# Fitting an antibody around a tyrosine on a zinc-ribbon protein

A tyrosine sits on a strand of our target, where both antibody chains can reach it. The target is a zinc-ribbon 15 domain-containing protein from Oscillospiraceae, and the binder is an antibody Fv. Every structure and binding effect here is computed from models, not measured.

Target: MFFVGLAGIDGKVDYCGIAKGCSCPGCGGQSPFHVSKQYNCFHLFFLPLKKFHIHYAAVCPQCASIYELGPEKGAQAEAEGVVTISRMDLAPIRR

Starting binder: VH: QVQLVQSGAEVKKPGESVKVSCKASGYTSDVLAIHWVRQAPGQGLEWMGWIVAGYGNIQYNEKFKGRVTITADKSTSTAYMELSSLRSEDTAVYYCARGLGTMDYWGQGTTVTVSS VL: DIQMTQSPSSLSASVGDRVTITCKASQNIKKFLAWYQQKPGKAPKLLISSADVLQSGVPSRFSGSGSGTDFTLTISSLQPEDFATYFCQQDRSKPYTFGQGTKVEIK

Predicted structure:
């Protein structure tokens, strides 16, 4: 963590809507995935100035399996609240 | 099947604190948020905050900042909400709910009554 | 904070009626809008996410529409089990906020 005066870096999670059009690879469920954005936010004097390390996750509401969603489809979900995806848009979360 | 089971009703006096538990069963996922939402008698719903336990992310409605503490215990799949410095206006049903924004599963609610 | 305003506050209707409830956001929330049903003594139940996406297990007589600031929940043919209070919720930005509710009552 870096802090100098009123500057800081925070981890954030934002809801980015749903991803539909694809069944869950893990459970076969048909419910739309819920998309989140994870990122770090640099701020100064309580003003958010920059977001970085941006990753999008798609979560199956039925089995809770987590997939990485690419930046283009993730950004579309965030901008519109909904995005249409195919199985090729989902990758297993690396660990 | 997903279930959220909350602790039982509480009667409190002004100035006291209350801690409500919410045990999740059926699924365990560190990325799903647990929200806390309250509803005063005959009133609408008010979002208090959330915890995304897998990312350690906790966010509060500024209205309650300084009085509300949201925590989770991953080993028991239980989230907690503690509200301090209770006032009569805090009399409400307190719900936990699962979701990343949209809340698709709700606990049964915990009635907290604050009276002299 | 984003204010959500529902209309009407209450309405009376008969089984079979078409019911329309509106929700207005104080700023553009795109399609980040959910609808909930709540019966007395029960927790809310999610009906619609993302303005117009019906939740699994919810009857097709429920539909949602809208984007931006103006949103509508429609029940095409009201059934006895649909008498309840309905809430909209924005999930565009925190704090998430709800409409004040619309109570649908038997005529």
């Amino acid at each position: 963590m870096f802090f100098v005066g009123l500057a800081g870096i925070d981890g954030k999670v934002d809801y980015c809507g749903i991803a539909k059009g694809c069944s869950c690879p893990g459970c076969g469920g048909q419910s739309p995935f819920h998309v989140s954005k994870q990122y770090n936010c640099f701020h100064l004097f309580f003003l958010p100035l920059k977001k970085f390390h941006i990753h999008y996750a798609a979560v199956c509401p039925q089995c809770a399996s987590i997939y990485e969603l690419g930046p283009e489809k993730g950004a579309q979900a965030e901008a519109e609240g909904v995005v249409t995806i195919s199985r090729m848009d989902l990758a297993p979360i690396r660990r | 099947q997903v279930q959220l089971v909350q602790s039982g009703a509480e009667v409190k006096k002004p100035g006291e604190s209350v801690k409500v538990s919410c045990k999740a069963s059926g699924y365990t996922s560190d990325v799903l948020a647990i929200h806390w939402v309250r509803q005063a008698p005959g009133q609408g719903l008010e979002w208090m905050g959330w915890i995304v336990a897998g990312y350690g992310n906790i966010q509060y409605n500024e209205k309650f900042k300084g009085r509300v503490t949201i925590t989770a215990d991953k080993s028991t799949s239980t989230a907690y909400m503690e509200l301090s410095s209770l006032r009569s206006e805090d009399t409400a049903v307190y719900y936990c709910a699962r979701g990343l924004g949209t809340m698709d599963y709700w606990g049964q609610g915990t009635t907290v009554t604050v009276s002299s | 904070d984003i204010q959500m305003t529902q209309s009407p506050s209450s309405l009376s209707a008969s089984v079979g009626d078409r019911v329309t409830i509106t929700c207005k956001a104080s700023q553009n929330i795109k399609k980040f809008l959910a609808w909930y049903q709540q019966k007395p003594g029960k927790a809310p139940k999610l009906l619609i996410s993302s303005a117009d996406v019906l939740q699994s297990g919810v009857p097709s007589r429920f539909s949602g529409s809208g984007s931006g600031t103006d949103f509508t929940l429609t029940i095409s043919s009201l059934q006895p089990e649909d008498f309840a209070t309905y809430f909209c919720q924005q999930d565009r930005s925190k704090p998430y906020t709800f409409g004040q509710g619309t109570k649908v009552e038997i005529k």

Heavy-chain residues carry H:, light-chain residues carry L:, and target residues, such as that tyrosine, Y15, have no prefix. Numbering is sequential along each chain. Each design is compared with the parent sequence, the best so far.

## 1. H:Y55F/H:L100T

H:Y55 in CDR-H2 touches V13 and hydrogen-bonds to Q38. H:L100 in CDR-H3 nestles against Y15, H34, S36 and V59. With both mutations, binding is expected to decrease. No reliable pose emerges. Threonine may be too short and polar to cover leucine's patch.

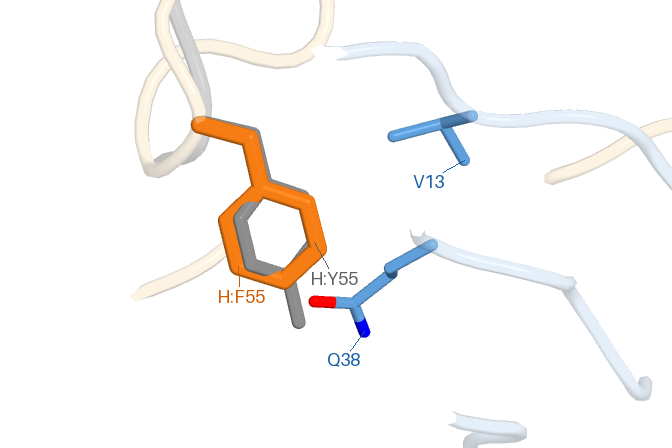
H:Y55F beside V13 and Q38, with the old side chain gray, the new one orange and target residues blue. Each close-up shows one of several predicted models, with close polar atoms joined by dashes; the text goes by what most predictions agree on, which may be fewer bonds.

## 2. H:G101V/L:F32V

H:G101 grazes Y15, while L:F32 in CDR-L1 lies against Y15, C16, E78 and G81. The pair appears highly detrimental to predicted binding, and the pose becomes uncertain. Valine could crowd the glycine's space or fail to replace the broad ring.

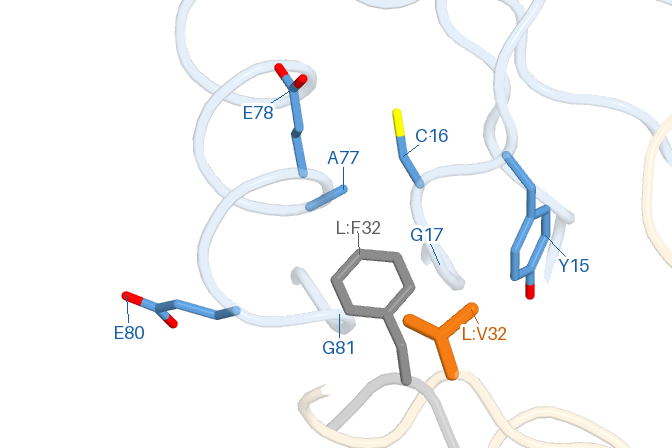
L:F32V with Y15, C16, E78 and neighboring target residues.

## 3. H:Y27F/L:S50Y

H:Y27 rests on Q62 and C63, hydrogen-bonding to Q62's backbone. L:S50 touches I18 and bonds to G81's backbone. These mutations greatly loosen the modelled grip, leaving no trustworthy pose. Tyrosine may be too bulky where serine approaches the backbone so closely.

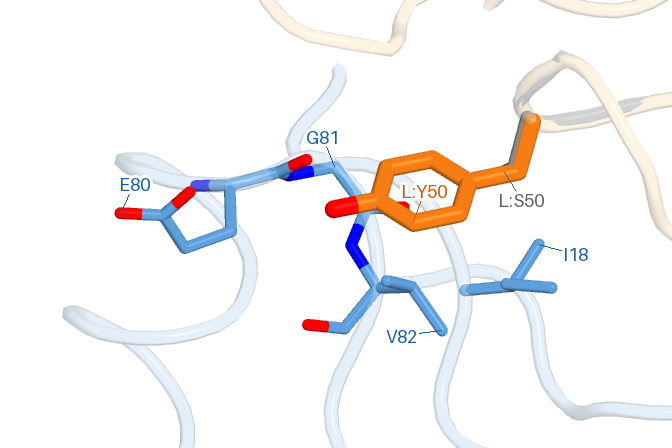
L:S50Y, overlaid on the earlier pose, near I18, E80, G81 and V82.

## 4. H:L100F/L:K94H

H:L100 covers the patch beside Y15, and L:K94 only brushes V13. The call: predicted binding is sharply down. The model cannot place the binder confidently. A rigid ring may fit leucine's space poorly, though both mutations remain suspects.

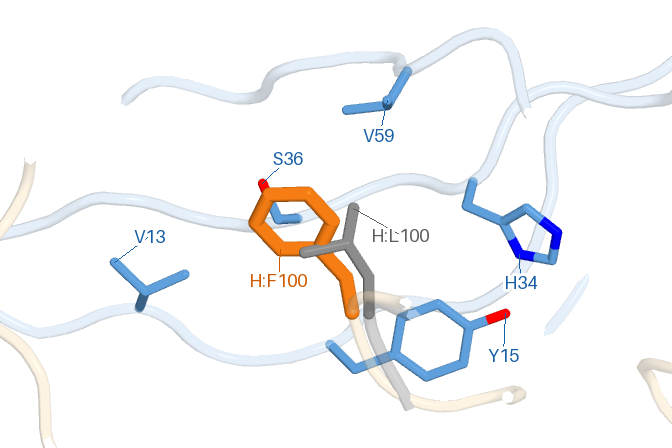
H:L100F among V13, Y15, H34, S36 and V59.

## 5. L:R92H/L:Y96M

In CDR-L3, L:R92 hydrogen-bonds to E78's backbone and L:Y96 skims Y15. All told, this variant is predicted to bind far more weakly, with no dependable pose. Histidine lacks arginine's reach, and losing the tyrosine might unsettle the loop.

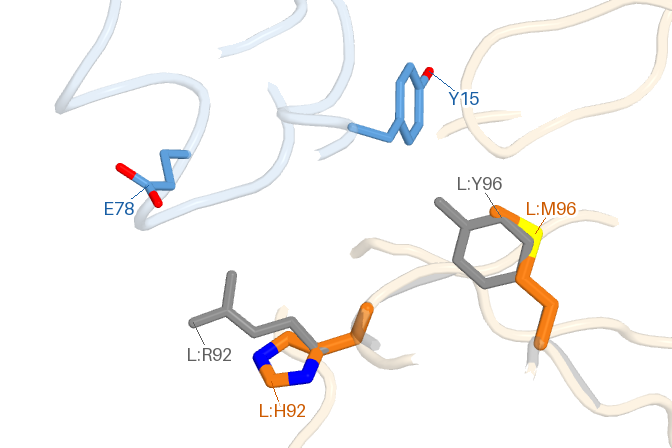
L:R92H/L:Y96M, overlaid on the earlier pose, near Y15 and E78.

## 6. H:L32I/H:R98G

H:L32 leans on V59, and H:R98 hydrogen-bonds to P61's backbone. Binding is expected to decrease with this pair, and the pose is unresolved. Glycine cannot supply arginine's side-chain bond, which may matter more than reshaping the leucine.

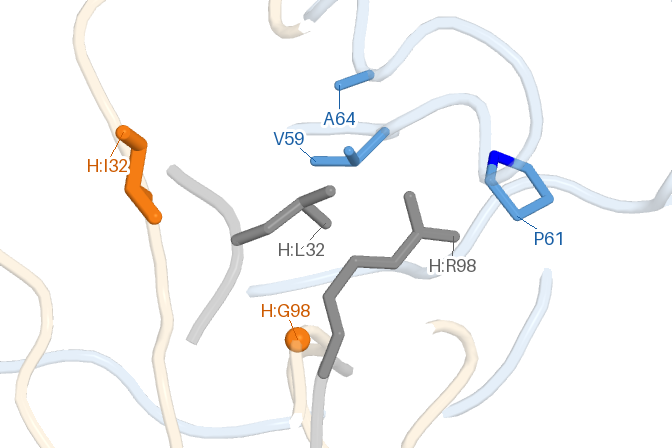
H:L32I/H:R98G near V59, P61 and A64.

## 7. H:Y55F

This mutation removes just the hydroxyl from the ring that touches V13 and bonds to Q38. It appears beneficial to predicted binding and enters the parent sequence.

Phenylalanine still contacts both residues, so the hydrogen bond seems dispensable. Elsewhere, L:K30, L:K31 and L:F32 gain contacts with E80, perhaps through a shift in seating. Design 1 differs from this one only by H:L100T, which implicates threonine in that loss.

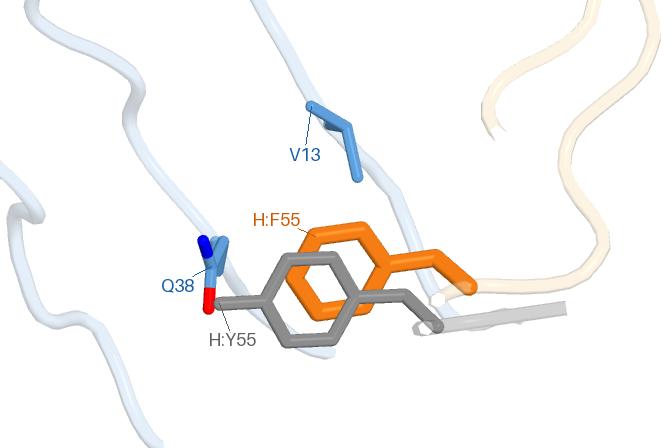
H:Y55F beside V13 and Q38.

## 8. H:L100Y/L:K31Y

H:L100 now touches Y15 and H34, while L:K31 forms a backbone-to-backbone hydrogen bond with E80. Two tyrosines loosen the predicted grip dramatically, and no convincing pose remains. All three replacements so far hint that H:100 suits leucine's shape, although L:K31Y could contribute here.

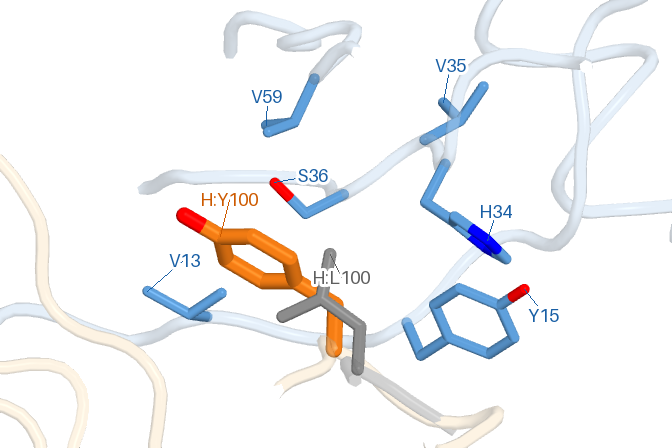
H:L100Y near Y15, H34, S36 and V59.

## 9. H:F55Y/L:F32Y

Both rings gain a hydroxyl: H:F55 against V13 and Q38, and L:F32 against Y15, C16, E78, E80 and G81. The call: computed binding is steeply down, without a credible pose. This is simply the starting binder plus L:F32Y, suggesting that the ring's niche accommodates a hydroxyl poorly.

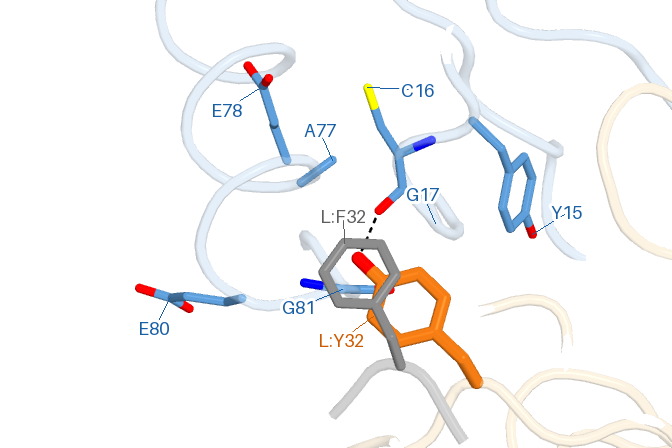
L:F32Y with Y15, C16, E80 and neighboring target residues.

## 10. H:Y27H/L:D91S

H:Y27 in CDR-H1 contacts Q62 and C63, and L:D91 in CDR-L3 contacts Y15. All told, the variant is predicted to bind more strongly, and both mutations carry forward.

Histidine and serine keep those partners, while H:D104 gains a hydrogen bond to H34. Removing a charge beside Y15 may ease burial, but neither mutation is tested alone.

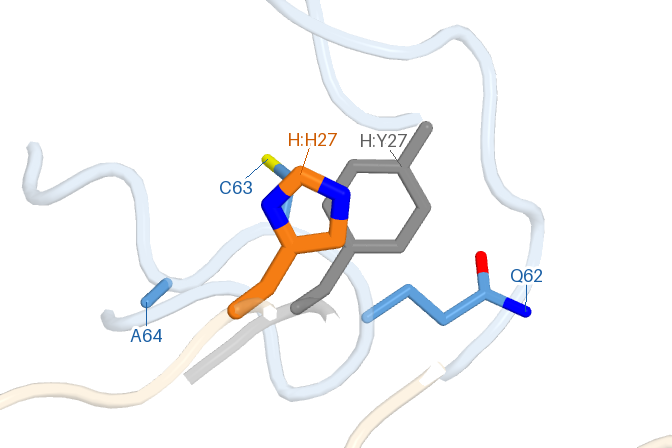
H:Y27H beside Q62, C63 and A64.

## 11. H:R98N

H:R98 in CDR-H3 lies against P61 and bonds to its backbone. With asparagine here, binding is expected to decrease greatly.

The new side chain makes no lasting contact. H:Y105 picks up a bond to P61's backbone, but H:L32 loses H34 and V59. Asparagine is probably too short to do arginine's job.

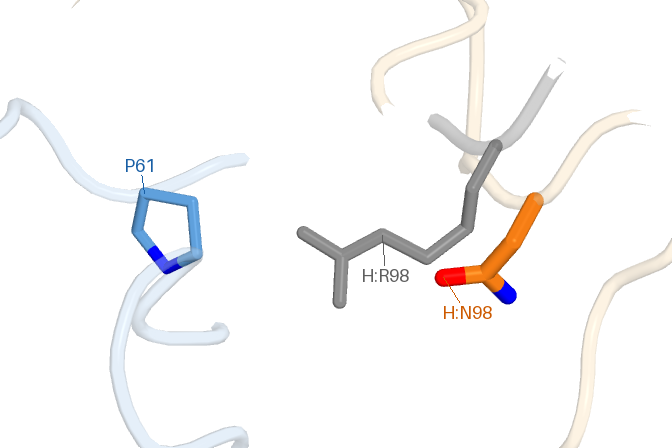
H:R98N near P61.

## 12. H:R98Y/L:K30R

H:R98 holds P61, and L:K30 forms a salt bridge with E80. Together, the mutations appear detrimental to predicted binding.

Tyrosine merely grazes P61, and L:R30 touches E80 without the bridge. Either loss could matter, though every substitution at H:98 points toward a preference for arginine's long, flexible hydrogen-bond donor.

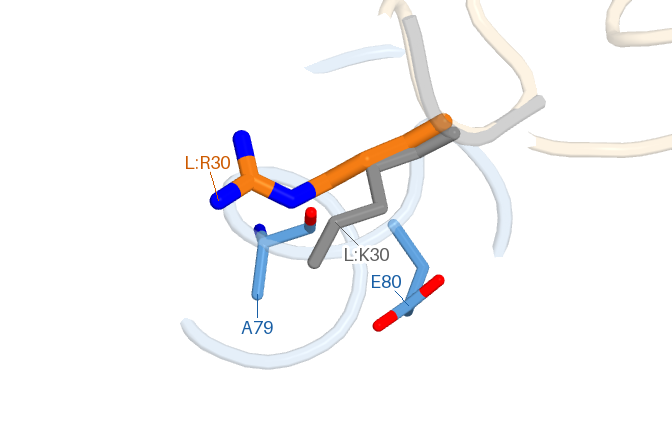
L:K30R near A79 and E80.

## 13. H:T102V/H:Y105M

Both CDR-H3 residues are marginal contacts: H:T102 with Y15 and H34, H:Y105 with P61. The mutations loosen the modelled grip substantially.

Valine remains marginal and methionine disengages, while H:H27 loses Q62 and C63 and H:V31 loses I66. The local contacts hardly explain this, so the original residues may support the loop's shape.

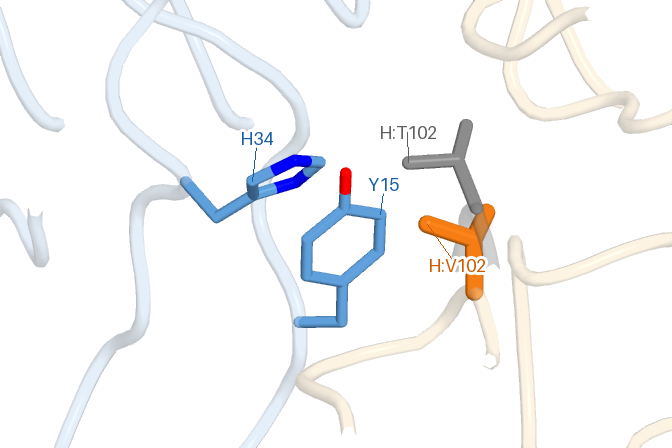
H:T102V beside Y15 and H34.

## 14. H:D104G/L:S49T

H:D104 hydrogen-bonds to H34, and framework residue L:S49 brushes I18. The call: predicted binding is down.

Threonine still only brushes I18. Glycine loses H34, and H:R98's bond to P61 also disappears. The aspartate may help position that arginine, though its effect is not isolated.

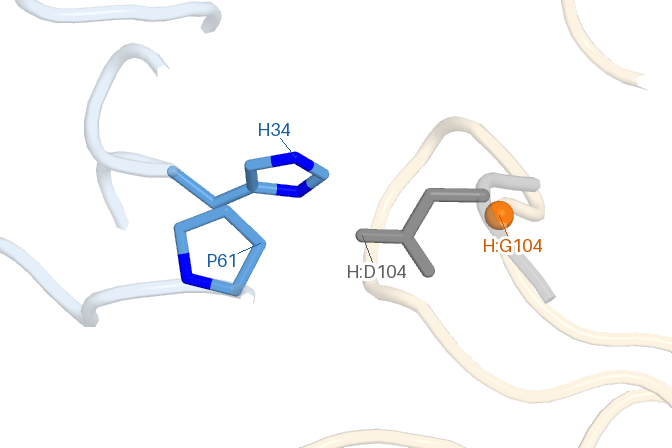
H:D104G near H34 and P61.

## 15. L:K30R/L:S49P

L:K30 pairs with the charge of E80, while L:S49 hardly reaches I18. All told, this variant is predicted to bind more strongly and becomes the parent sequence.

Arginine keeps the salt bridge this time, and proline's nonpolar ring settles against I18, plausibly covering it better than serine or threonine. H:N57 also gains a bond to V13's backbone, while L:R92 loses its bond to E78. The pair shares the credit.

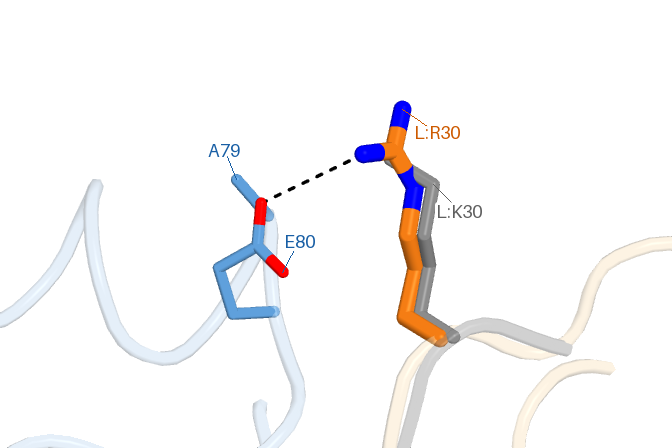
L:K30R near A79 and E80.

## 16. L:F32Q

L:F32 spans Y15, C16, G17, E78, E80 and G81. With glutamine in its place, binding is expected to decrease sharply.

Glutamine bonds to C16's backbone but otherwise keeps only G81. One hydrogen bond apparently cannot replace a broad nonpolar face. Together with the valine and tyrosine designs, this suggests a close fit for phenylalanine.

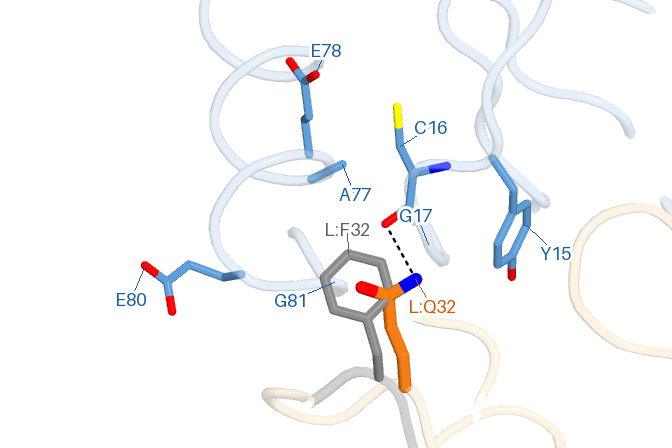
L:F32Q with Y15, C16, G81 and neighboring target residues.

## 17. H:V52D/L:L54V

H:V52 sits against V13, and L:L54 skims P32. The pair appears detrimental to predicted binding.

Neither replacement holds a contact, and H:N57 loses its bond to V13's backbone. A charge beside nonpolar V13 is the likelier problem, though the two changes are not separated.

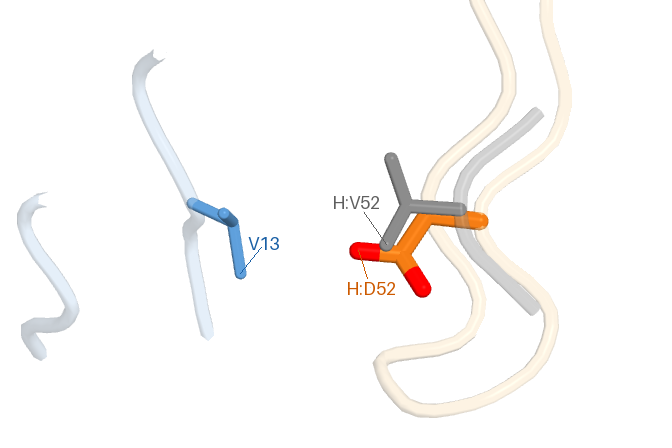
H:V52D beside V13.

## What this target wants

Design 15 is the overall best, combining H:Y27H/H:Y55F/L:K30R/L:S49P/L:D91S. It is predicted to bind far better than the start, with a confidently modelled interface.

Final binder: VH: QVQLVQSGAEVKKPGESVKVSCKASGHTSDVLAIHWVRQAPGQGLEWMGWIVAGFGNIQYNEKFKGRVTITADKSTSTAYMELSSLRSEDTAVYYCARGLGTMDYWGQGTTVTVSS VL: DIQMTQSPSSLSASVGDRVTITCKASQNIRKFLAWYQQKPGKAPKLLIPSADVLQSGVPSRFSGSGSGTDFTLTISSLQPEDFATYFCQQSRSKPYTFGQGTKVEIK

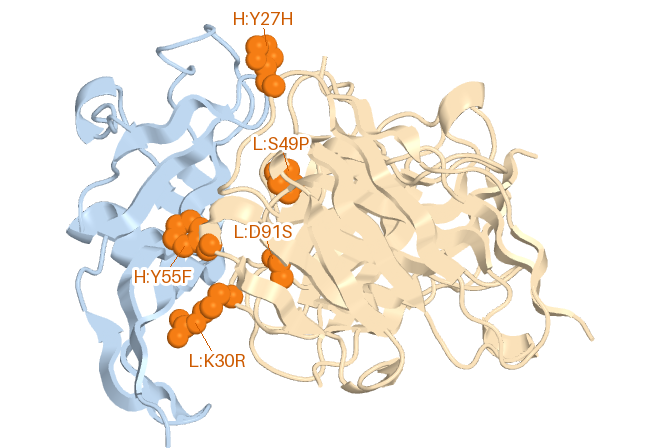
The final complex, with the target pale blue, the binder pale orange and changed side chains as orange spheres.

The predictions favor closely fitted nonpolar side chains around Y15: phenylalanine at L:32 and leucine at H:100. Near V13, they favor phenylalanine over tyrosine at H:55 and, less certainly, valine at H:52.

The favored polar anchors are arginine at H:98 for P61's backbone, aspartate at H:104 for H34, and a positive charge at L:30 for E80. Proline at L:49 and serine at L:50 appear to suit I18, as do histidine at H:27 for Q62 and serine at L:91 for Y15, though all four are tested only in pairs.

The predictions argue against adding hydroxyls to the two phenylalanines, shrinking or enlarging H:L100, shortening H:R98, or placing a charge against V13. They also counsel care with lightly touching CDR-H3 residues, which may hold the main contacts in place.